A methionine on one strand of the target, a YhcH/YjgK/YiaL family protein from Lentisphaerota, offers its backbone to one helix of a 73-residue minibinder and lies against a second. Every structure and outcome here is a computed prediction, and none comes from an experiment.

Target: MIIDKLEYIRKYQKCFSKLIDVFDFIQSVDLKSLAEGKHQMPDDLGFIGLDRVMARPKDGASLEAHKNYIDIQLPFNAIEIMGWKSVSDCCRVKTPYKEETDIVFYSDDVDFYIPVRPGQFIIFFPEDAHAPIIGSGIIHKAVIKVKI

Starting binder: LKEEIKEIMKSHYDYLKDNGEDDDDIVEEFAYLKDYFVNDKGVDKDIVVSLLEEVADYFEEDIAEEILDLYRQ

In silico complex, binder last:
């Protein structure tokens, strides 16, 4: 898991081979100006989701993990709190992994919570279980799914 | 204002559905959204219900019925 200011994101581009091209693409577009919904990235890099979603309380948020995508999340308008736990420490499956959504849900307790601010990003790898959209009000955010 | 609320309802549904959340969790997430519009933003409950009714065809039928039942309480 990586959290930093968006202006420093390229420091981490060597963490996965596609990140250079992903960061080139997201710098070439204005993420905030994209229409709501899914946008495909070129060259099998993955996709970008632009969404407005109602936040939930901590006890309403389950840990989720992905196998086939790296998950980069950027809230635009509000602080989004995200729970974290290593997948290696998760032992209570809530919803089994589904290939069509690339998601497994766990009912394990969160190890700690991370406030992600506008102007920051957070990267979750397949080893990072995370509980998103914790907070108050409507969260306007980008979710970048980088295909592994 | 009313058009924006409907767009939020659709975007909220799409996020949860694309994220693979089950129907019970989606209905619970719409309870948070109802509370936000009615109690935090002070929108008349009957207006919020009417706006959901206008976008209900966007949702899967079974989920739409459960959310409508929740909002009409």

The methionine is target Met54, flanked by Arg52 and Val53 on the same strand and by Arg56 in the next loop. Mutations are always in the binder, and the partners they contact belong to the target. Each design is built from and compared with the current lead, initially the starting binder.

Q: On helix 1, His12 hydrogen-bonds to the backbone of Arg52 and Met54, and Tyr15 rests against Asp51, Val53 and Ile133. On helix 2, Leu33 touches Met54. What does His12Lys+Tyr15Trp+Leu33Met do?

A: It is predicted to destabilize the complex greatly, and no reliable binding mode emerges. The larger ring may crowd the strand, though any of the three could be responsible.

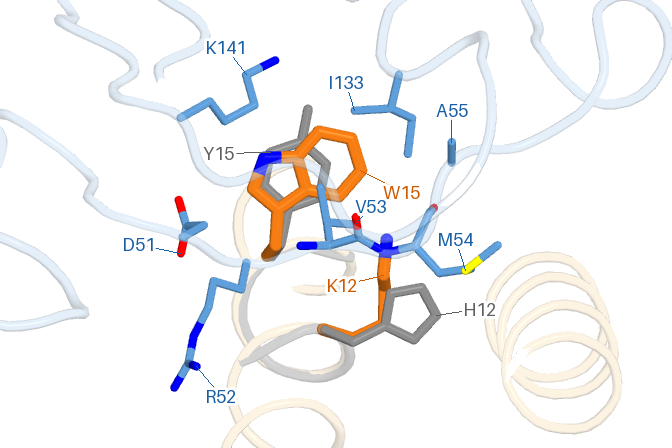
Tyr15Trp and His12Lys are overlaid on the earlier pose near target Asp51 to Ala55, with old side chains gray, new ones orange and target residues blue. Here and below, any dashes link polar atoms that lie close in one sampled model; the description keeps to bonds found in a majority of the models.

Q: Asn19, on helix 1, hydrogen-bonds to Glu64 and touches Ile103. How does His12Asn+Asn19His fare?

A: The pair is predicted to destabilize the complex. Asn12 still bonds to the strand, and binder Asp18 gains a salt bridge to Lys38, but His19 loses the Glu64 bond. That loss or the smaller surface at position 12 may matter.

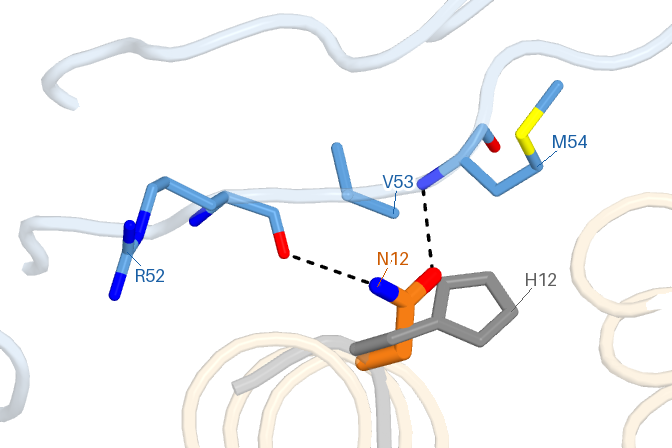
His12Asn is shown beside target Arg52, Val53 and Met54.

Q: Glu7, on helix 1, grazes target Glu36 and Arg52. Glu21, in the loop between the helices, pairs with Arg56, touches Phe105 and sits near the like-charged Glu64. What about Glu7Asp+His12Thr+Glu21Asn?

A: Destabilization is predicted. Asp7 gains a salt bridge to Arg52, but Thr12 holds less of the strand, and Arg56 loses its salt bridges to binder positions 21 and 29. Leaving that arginine unpaired is a plausible cost.

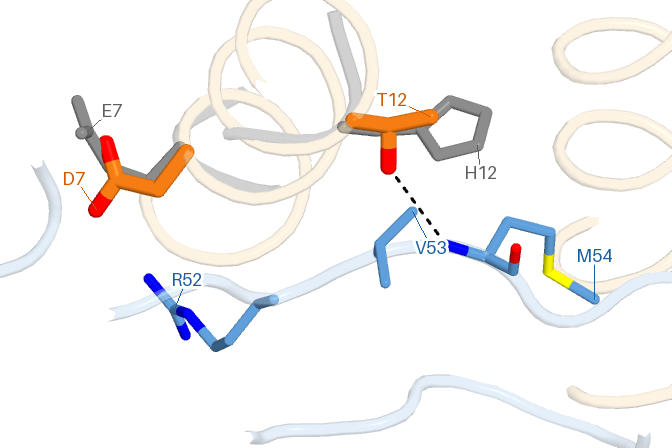
His12Thr and Glu7Asp appear with target Arg52, Val53 and Met54.

Q: Ser11, on helix 1, bonds to the Arg52 backbone, while Tyr32, on helix 2, lies against Arg56 and Pro57. What follows from Ser11Gln+Tyr32His+Leu33Trp?

A: The complex is predicted to be far less stable, with no trustworthy pose. Glutamine and tryptophan may be too large for positions so close to the strand.

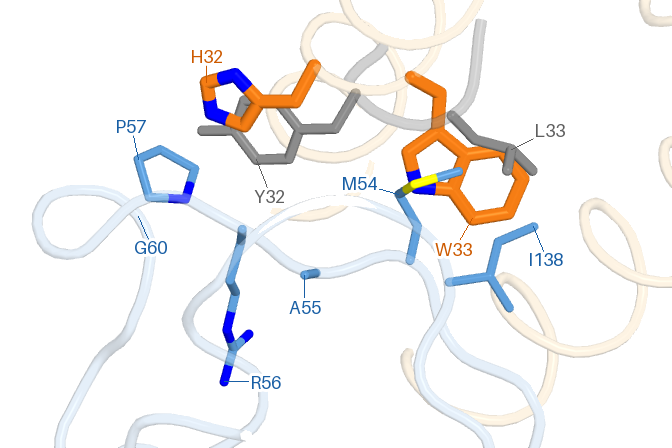
Tyr32His and Leu33Trp are drawn near target Met54, Arg56 and Pro57.

Q: Glu7 is peripheral, and Asn19 bonds to Glu64. What is the effect of Glu7Gln+Asn19Asp?

A: Predicted stability is about the same, and the lead stays. Asp19 puts a negative charge near Glu64, while binder Tyr15 gains a hydrogen bond to Lys141. These may offset each other, or the Glu64 bond may be worth little.

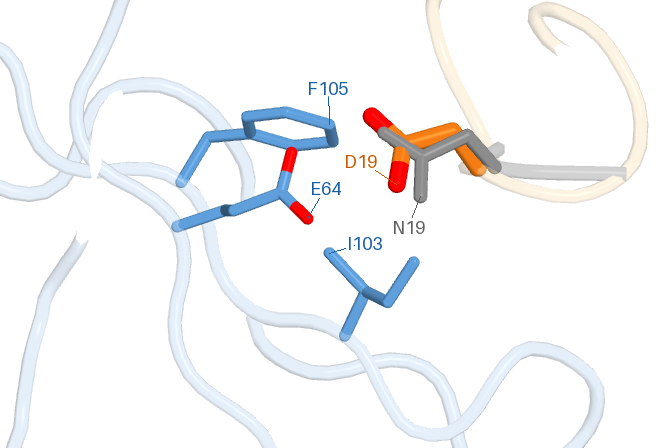
Asn19Asp is shown with target Glu64, Ile103 and Phe105.

Q: Tyr15 covers Val53 and Ile133, Glu21 pairs with Arg56, and Asp25, on helix 2, pairs with Lys94. How does Tyr15Arg+Glu21Leu+Asp25Asn compare?

A: Severe destabilization is predicted, and the binder finds no convincing placement. Removing both acidic partners while putting a charge on a nonpolar patch probably costs too much.

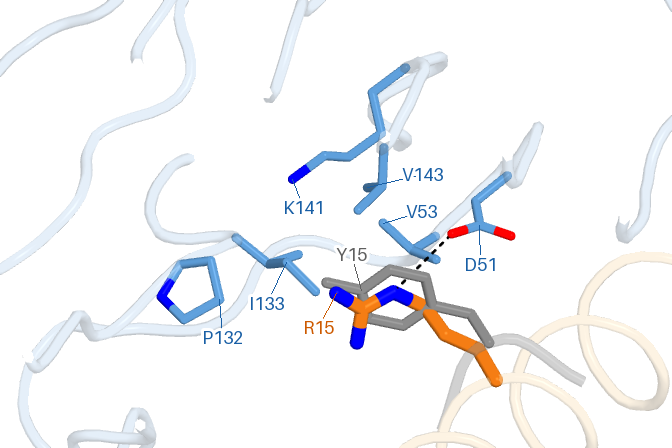
Tyr15Arg appears near target Asp51, Val53, Ile133 and Lys141.

Q: Ile8, on helix 1, leans on Arg52 and Ile138. Tyr15 lies over Val53, and Tyr32 against Pro57. What does Ile8Val+Tyr15Gln+Tyr32Pro do?

A: It is predicted to destabilize the complex sharply, leaving the pose uncertain. Both aromatic rings are gone, and proline, which lacks a backbone NH, may disrupt helix 2.

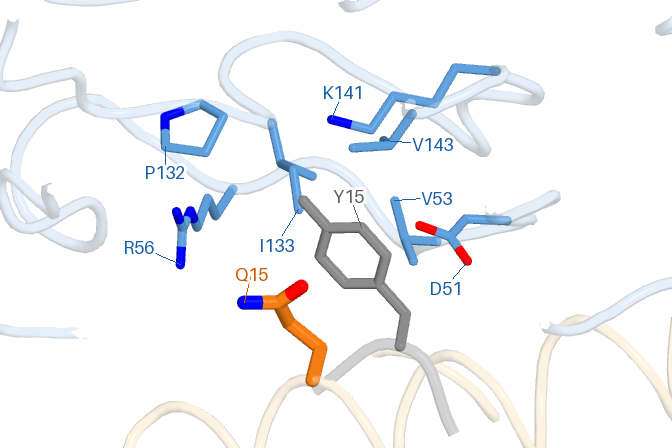
Tyr15Gln is drawn near target Asp51, Val53 and Ile133.

Q: With Ile8 against Ile138, His12 on the strand and Asp25 paired with Lys94, what comes of Ile8Thr+His12Asn+Asp25Tyr?

A: A large loss of stability is predicted, without a dependable pose. Asn12 allowed docking earlier, which casts suspicion on the more polar position 8 or the removal of the Lys94 partner.

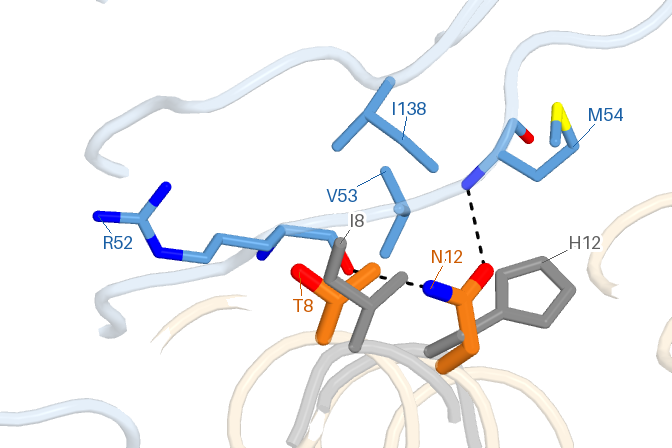
His12Asn and Ile8Thr are shown by target Arg52 to Met54 and Ile138.

Q: His12 meets the strand, Glu21 sits between Arg56 and Glu64, and Phe37, on helix 2, has no lasting target contact. How does His12Thr+Glu21Tyr+Phe37Leu fare?

A: This design is predicted to stabilize the complex and becomes the current lead. Tyr21 hydrogen-bonds to both Arg56 and Glu64, and its ring lies against Arg56 and Phe105. Thr12 keeps Val53 and the Met54 backbone bond. Binder Tyr15 gains a bond to Lys141, while the Asn19–Glu64 bond and Glu29–Arg56 salt bridge disappear. Replacing charge repulsion with a bridging hydroxyl is the likeliest benefit, although Tyr21 is not tested alone.

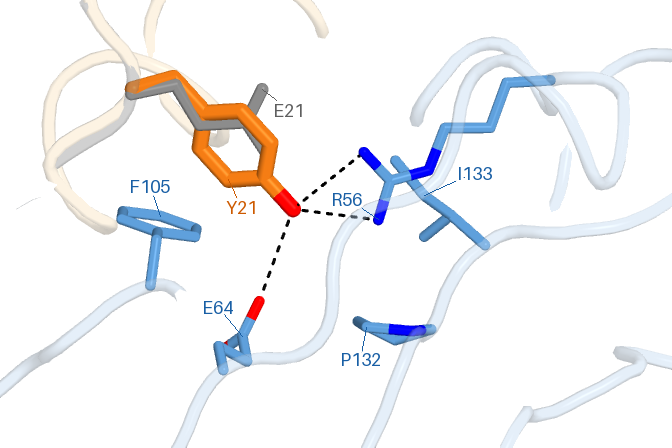
Glu21Tyr is shown among target Arg56, Glu64 and Phe105.

Q: Glu7 just brushes Arg52, and Asp14, also on helix 1, has no persistent partner. What about Glu7Asp+Asp14Asn?

A: Predicted stability is essentially unchanged, so neither is kept. Both positions remain marginal to the interface, which probably explains the tolerance.

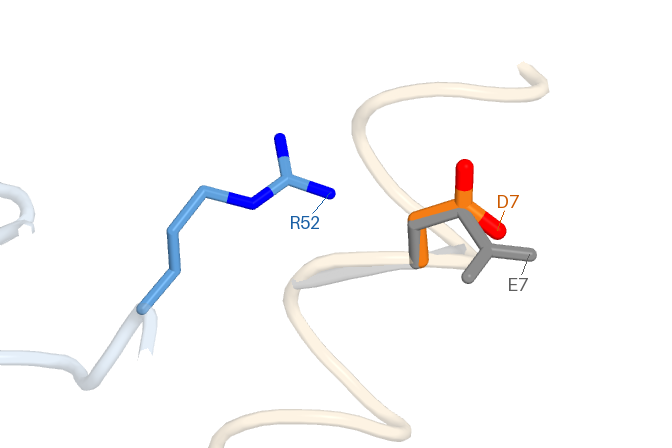
Glu7Asp appears beside target Arg52.

Q: Tyr36, on helix 2, covers Met54, Gly137 and Ile138, while Glu7 only skims Arg52. What does Glu7Ala+Tyr36His do?

A: The model predicts a less stable complex. His36 reaches the same residues, so the contacts give no clear explanation. A smaller, more polar ring may cover this nonpolar patch less well.

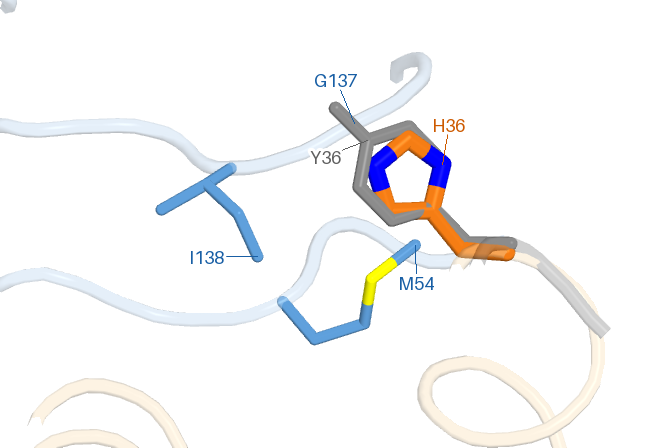
Tyr36His is drawn against target Met54, Gly137 and Ile138.

Q: Ile8 touches Ile138, and Tyr21 bridges Arg56 and Glu64. What is the effect of Ile8Val+Tyr21Phe?

A: It is predicted to destabilize the complex greatly. Val8 still reaches Ile138 and adds Arg52. Phe21 keeps the ring contacts but loses both hydrogen bonds, and binder Glu29 leaves Met54. This points to the hydroxyl, though valine may share the blame.

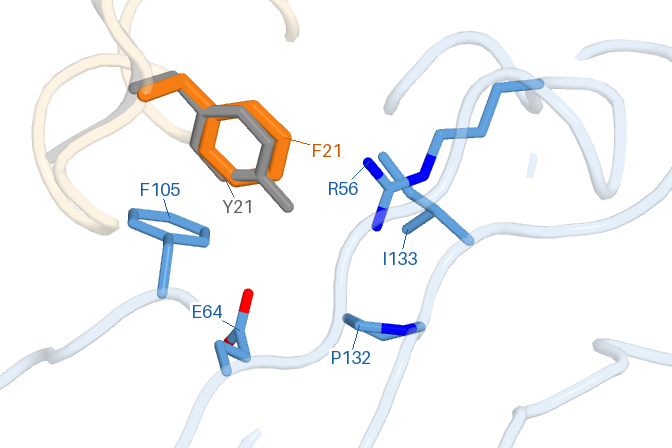
Tyr21Phe is shown with target Arg56, Glu64 and Phe105.

Q: Ile8 meets Ile138, Asn19 touches Ile103, and Leu70, on helix 4, has no steady target partner. How does Ile8Leu+Asn19His+Leu70Val compare?

A: Predicted stability falls steeply. Leu8 retains Ile138, but His19 makes only glancing contacts. Binder Thr12 loses Val53, and binder Glu29 and Tyr32 lose Met54. Altered packing at position 8 or 70 may shift the helices.

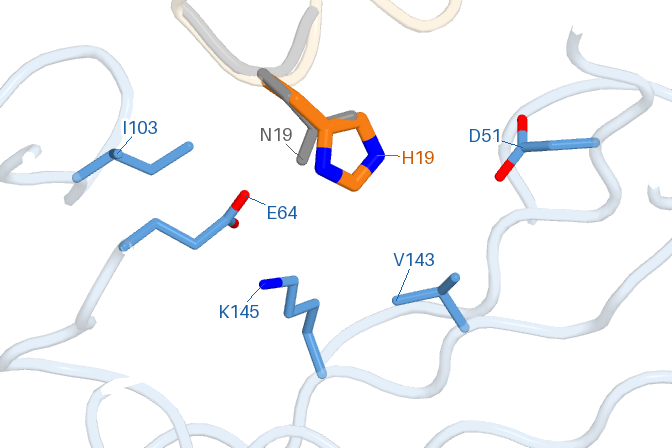
Asn19His appears near target Glu64, Ile103, Val143 and Lys145.

Q: Tyr15 lies over Val53 and Ile133 and bonds to Lys141, while Leu33 and Tyr36 both meet Met54. What follows from Tyr15His+Leu33Tyr+Tyr36Ala?

A: Strong destabilization is predicted, with no credible docking. Shrinking both tyrosines while enlarging position 33 probably spoils the fit around the strand.

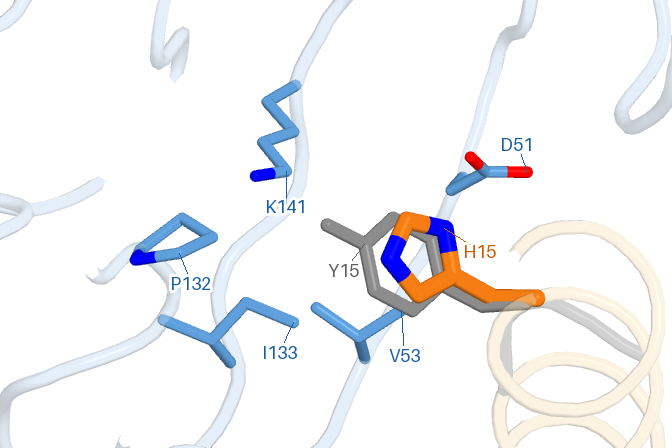
Tyr15His is drawn near target Asp51, Val53, Ile133 and Lys141.

Q: On helix 2, Glu29 rests against Met54 and Arg56, and Leu33 against Met54. What does Glu29Pro+Leu33Pro do?

A: The pair is predicted to destabilize the complex substantially. Pro33 still touches Met54, but Pro29 only skims Arg56, and the salt bridge from binder Asp25 to Lys94 breaks. The prolines likely distort the helix, outweighing a new bond from binder Asn19 to Lys145.

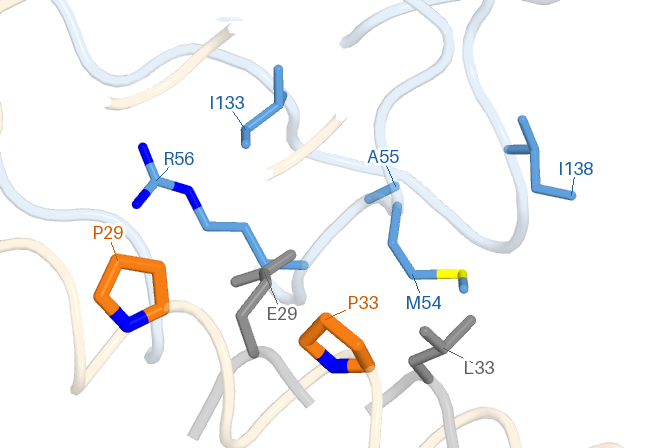
Glu29Pro and Leu33Pro are shown by target Met54 and Arg56.

Q: Leu1 at the N-terminus, Asp14 on helix 1 and Asp22 in the loop all lack steady target contacts. What about Leu1Met+Asp14Asn+Asp22Pro?

A: Together they are predicted to stabilize the complex, giving a new current lead. The contacts do not explain it: Pro22 merely grazes Thr95 and Phe105, and some contacts of binder Tyr15, Asn19 and Tyr21 fade. Proline may stiffen the loop beside Tyr21, but its share is not isolated.

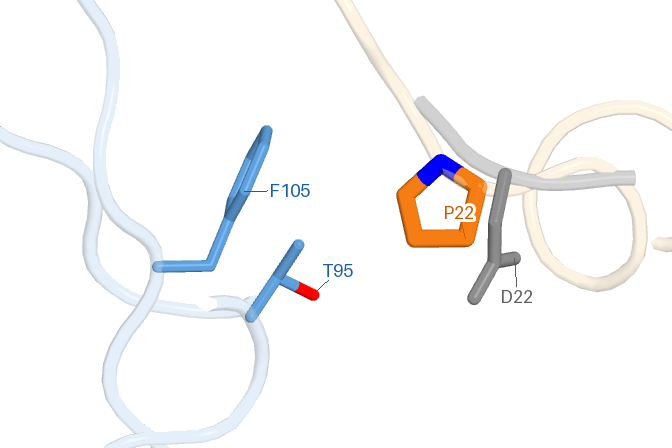
Asp22Pro appears near target Thr95 and Phe105.

Q: Glu7 now sits near target Glu36, Asn19 skims Ile103 and Lys145, and binder Tyr36 covers Met54, Gly137 and Ile138. How does Glu7Arg+Asn19Glu+Tyr36Lys fare?

A: The prediction is a much less stable complex. Arg7 pairs with target Glu36 and Glu19 with Lys145, but each also approaches a like charge, Arg52 and Glu64 respectively. Lys36 keeps only Met54, which binder Glu29 and Tyr32 lose. The salt bridges apparently cannot repay the lost packing.

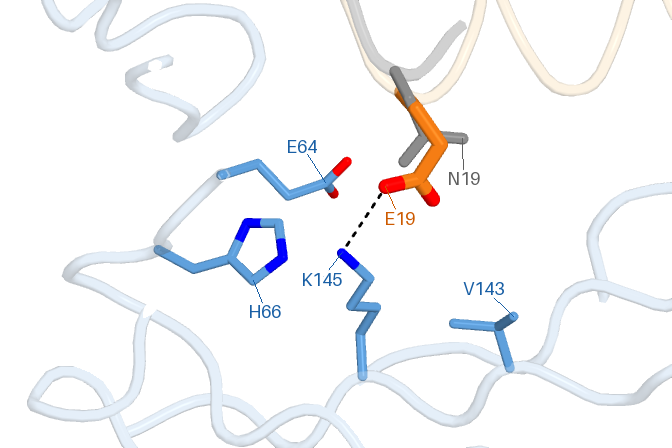
Asn19Glu is shown with target Glu64, His66, Val143 and Lys145.

Q: On helix 1, Glu7 is near target Glu36, Leu16 brushes Ile133, and Asn19 grazes Ile103 and Lys145. What comes of Glu7Val+Leu16Met+Asn19Leu?

A: Little change in stability is predicted, and the lead stands. All three new side chains touch the target only lightly, so their nonpolar surface probably goes unused.

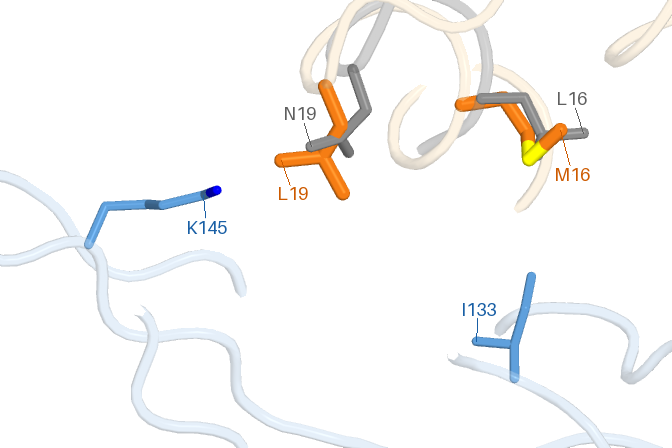
Asn19Leu and Leu16Met are drawn near target Ile133 and Lys145.

Q: Asn19 has only faint contacts, and Glu29 lies against Met54 and Arg56 without a salt bridge. What does Asn19His+Glu29Ile do?

A: It is predicted to stabilize the complex and becomes the current lead. His19 settles against Val143, and Ile29 keeps Met54 and Arg56. Isoleucine likely suits methionine better than an unpaired carboxylate does. His19 also appeared in two designs predicted to be less stable, so any benefit from it may depend on context.

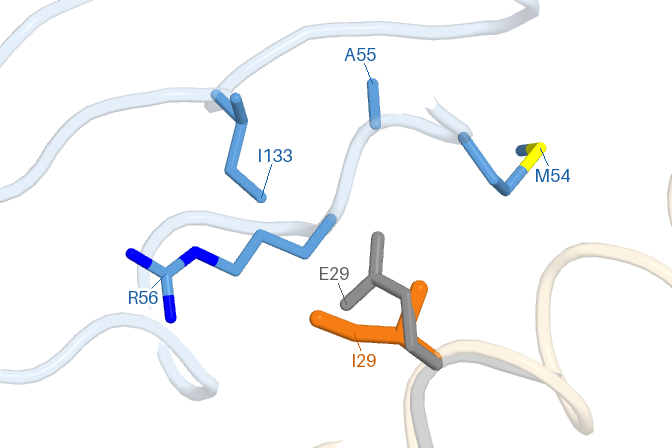
Glu29Ile is shown against target Met54 and Arg56.

This lead is the best design overall, with a confidently modelled interface and far greater predicted stability than the start. It carries Leu1Met+His12Thr+Asp14Asn+Asn19His+Glu21Tyr+Asp22Pro+Glu29Ile+Phe37Leu.

Final binder: MKEEIKEIMKSTYNYLKDHGYPDDDIVEIFAYLKDYLVNDKGVDKDIVVSLLEEVADYFEEDIAEEILDLYRQ

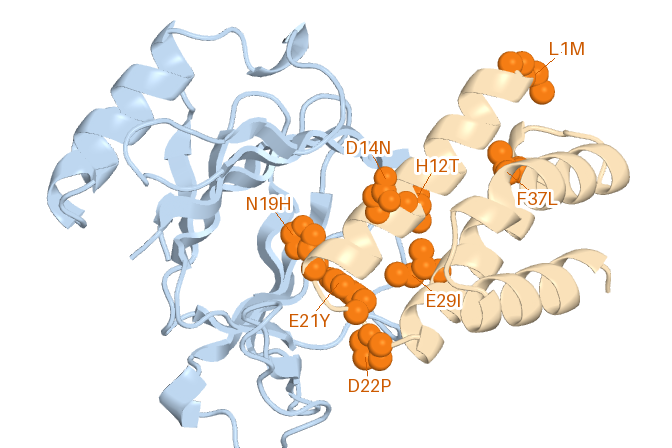
The whole final complex shows the target in pale blue, the binder in pale orange and the changed side chains as orange spheres.

The predictions favor a binder that grips the target strand from Arg52 to Met54. Small hydroxyl side chains at binder positions 11 and 12 sit where helix 1 bonds to that backbone, with Ile8 against Ile138 and Tyr15 over Val53 and Ile133. Target Met54 suits nonpolar and aromatic neighbours: Ile29, Tyr32, Leu33 and Tyr36. Binder position 21 favors tyrosine, whose hydroxyl bridges Arg56 and Glu64, with Pro22 alongside against Phe105. Acidic side chains at binder positions 4 and 25 pair with Arg52 and Lys94.

Binder positions 7, 14 and 19 appear more forgiving. Since mutations came in groups, the cautions are inferences: avoid prolines within helix 2, bulky rings at position 33, replacing Ile8, Tyr15 or Tyr36, and trading nonpolar packing for salt bridges at the rim.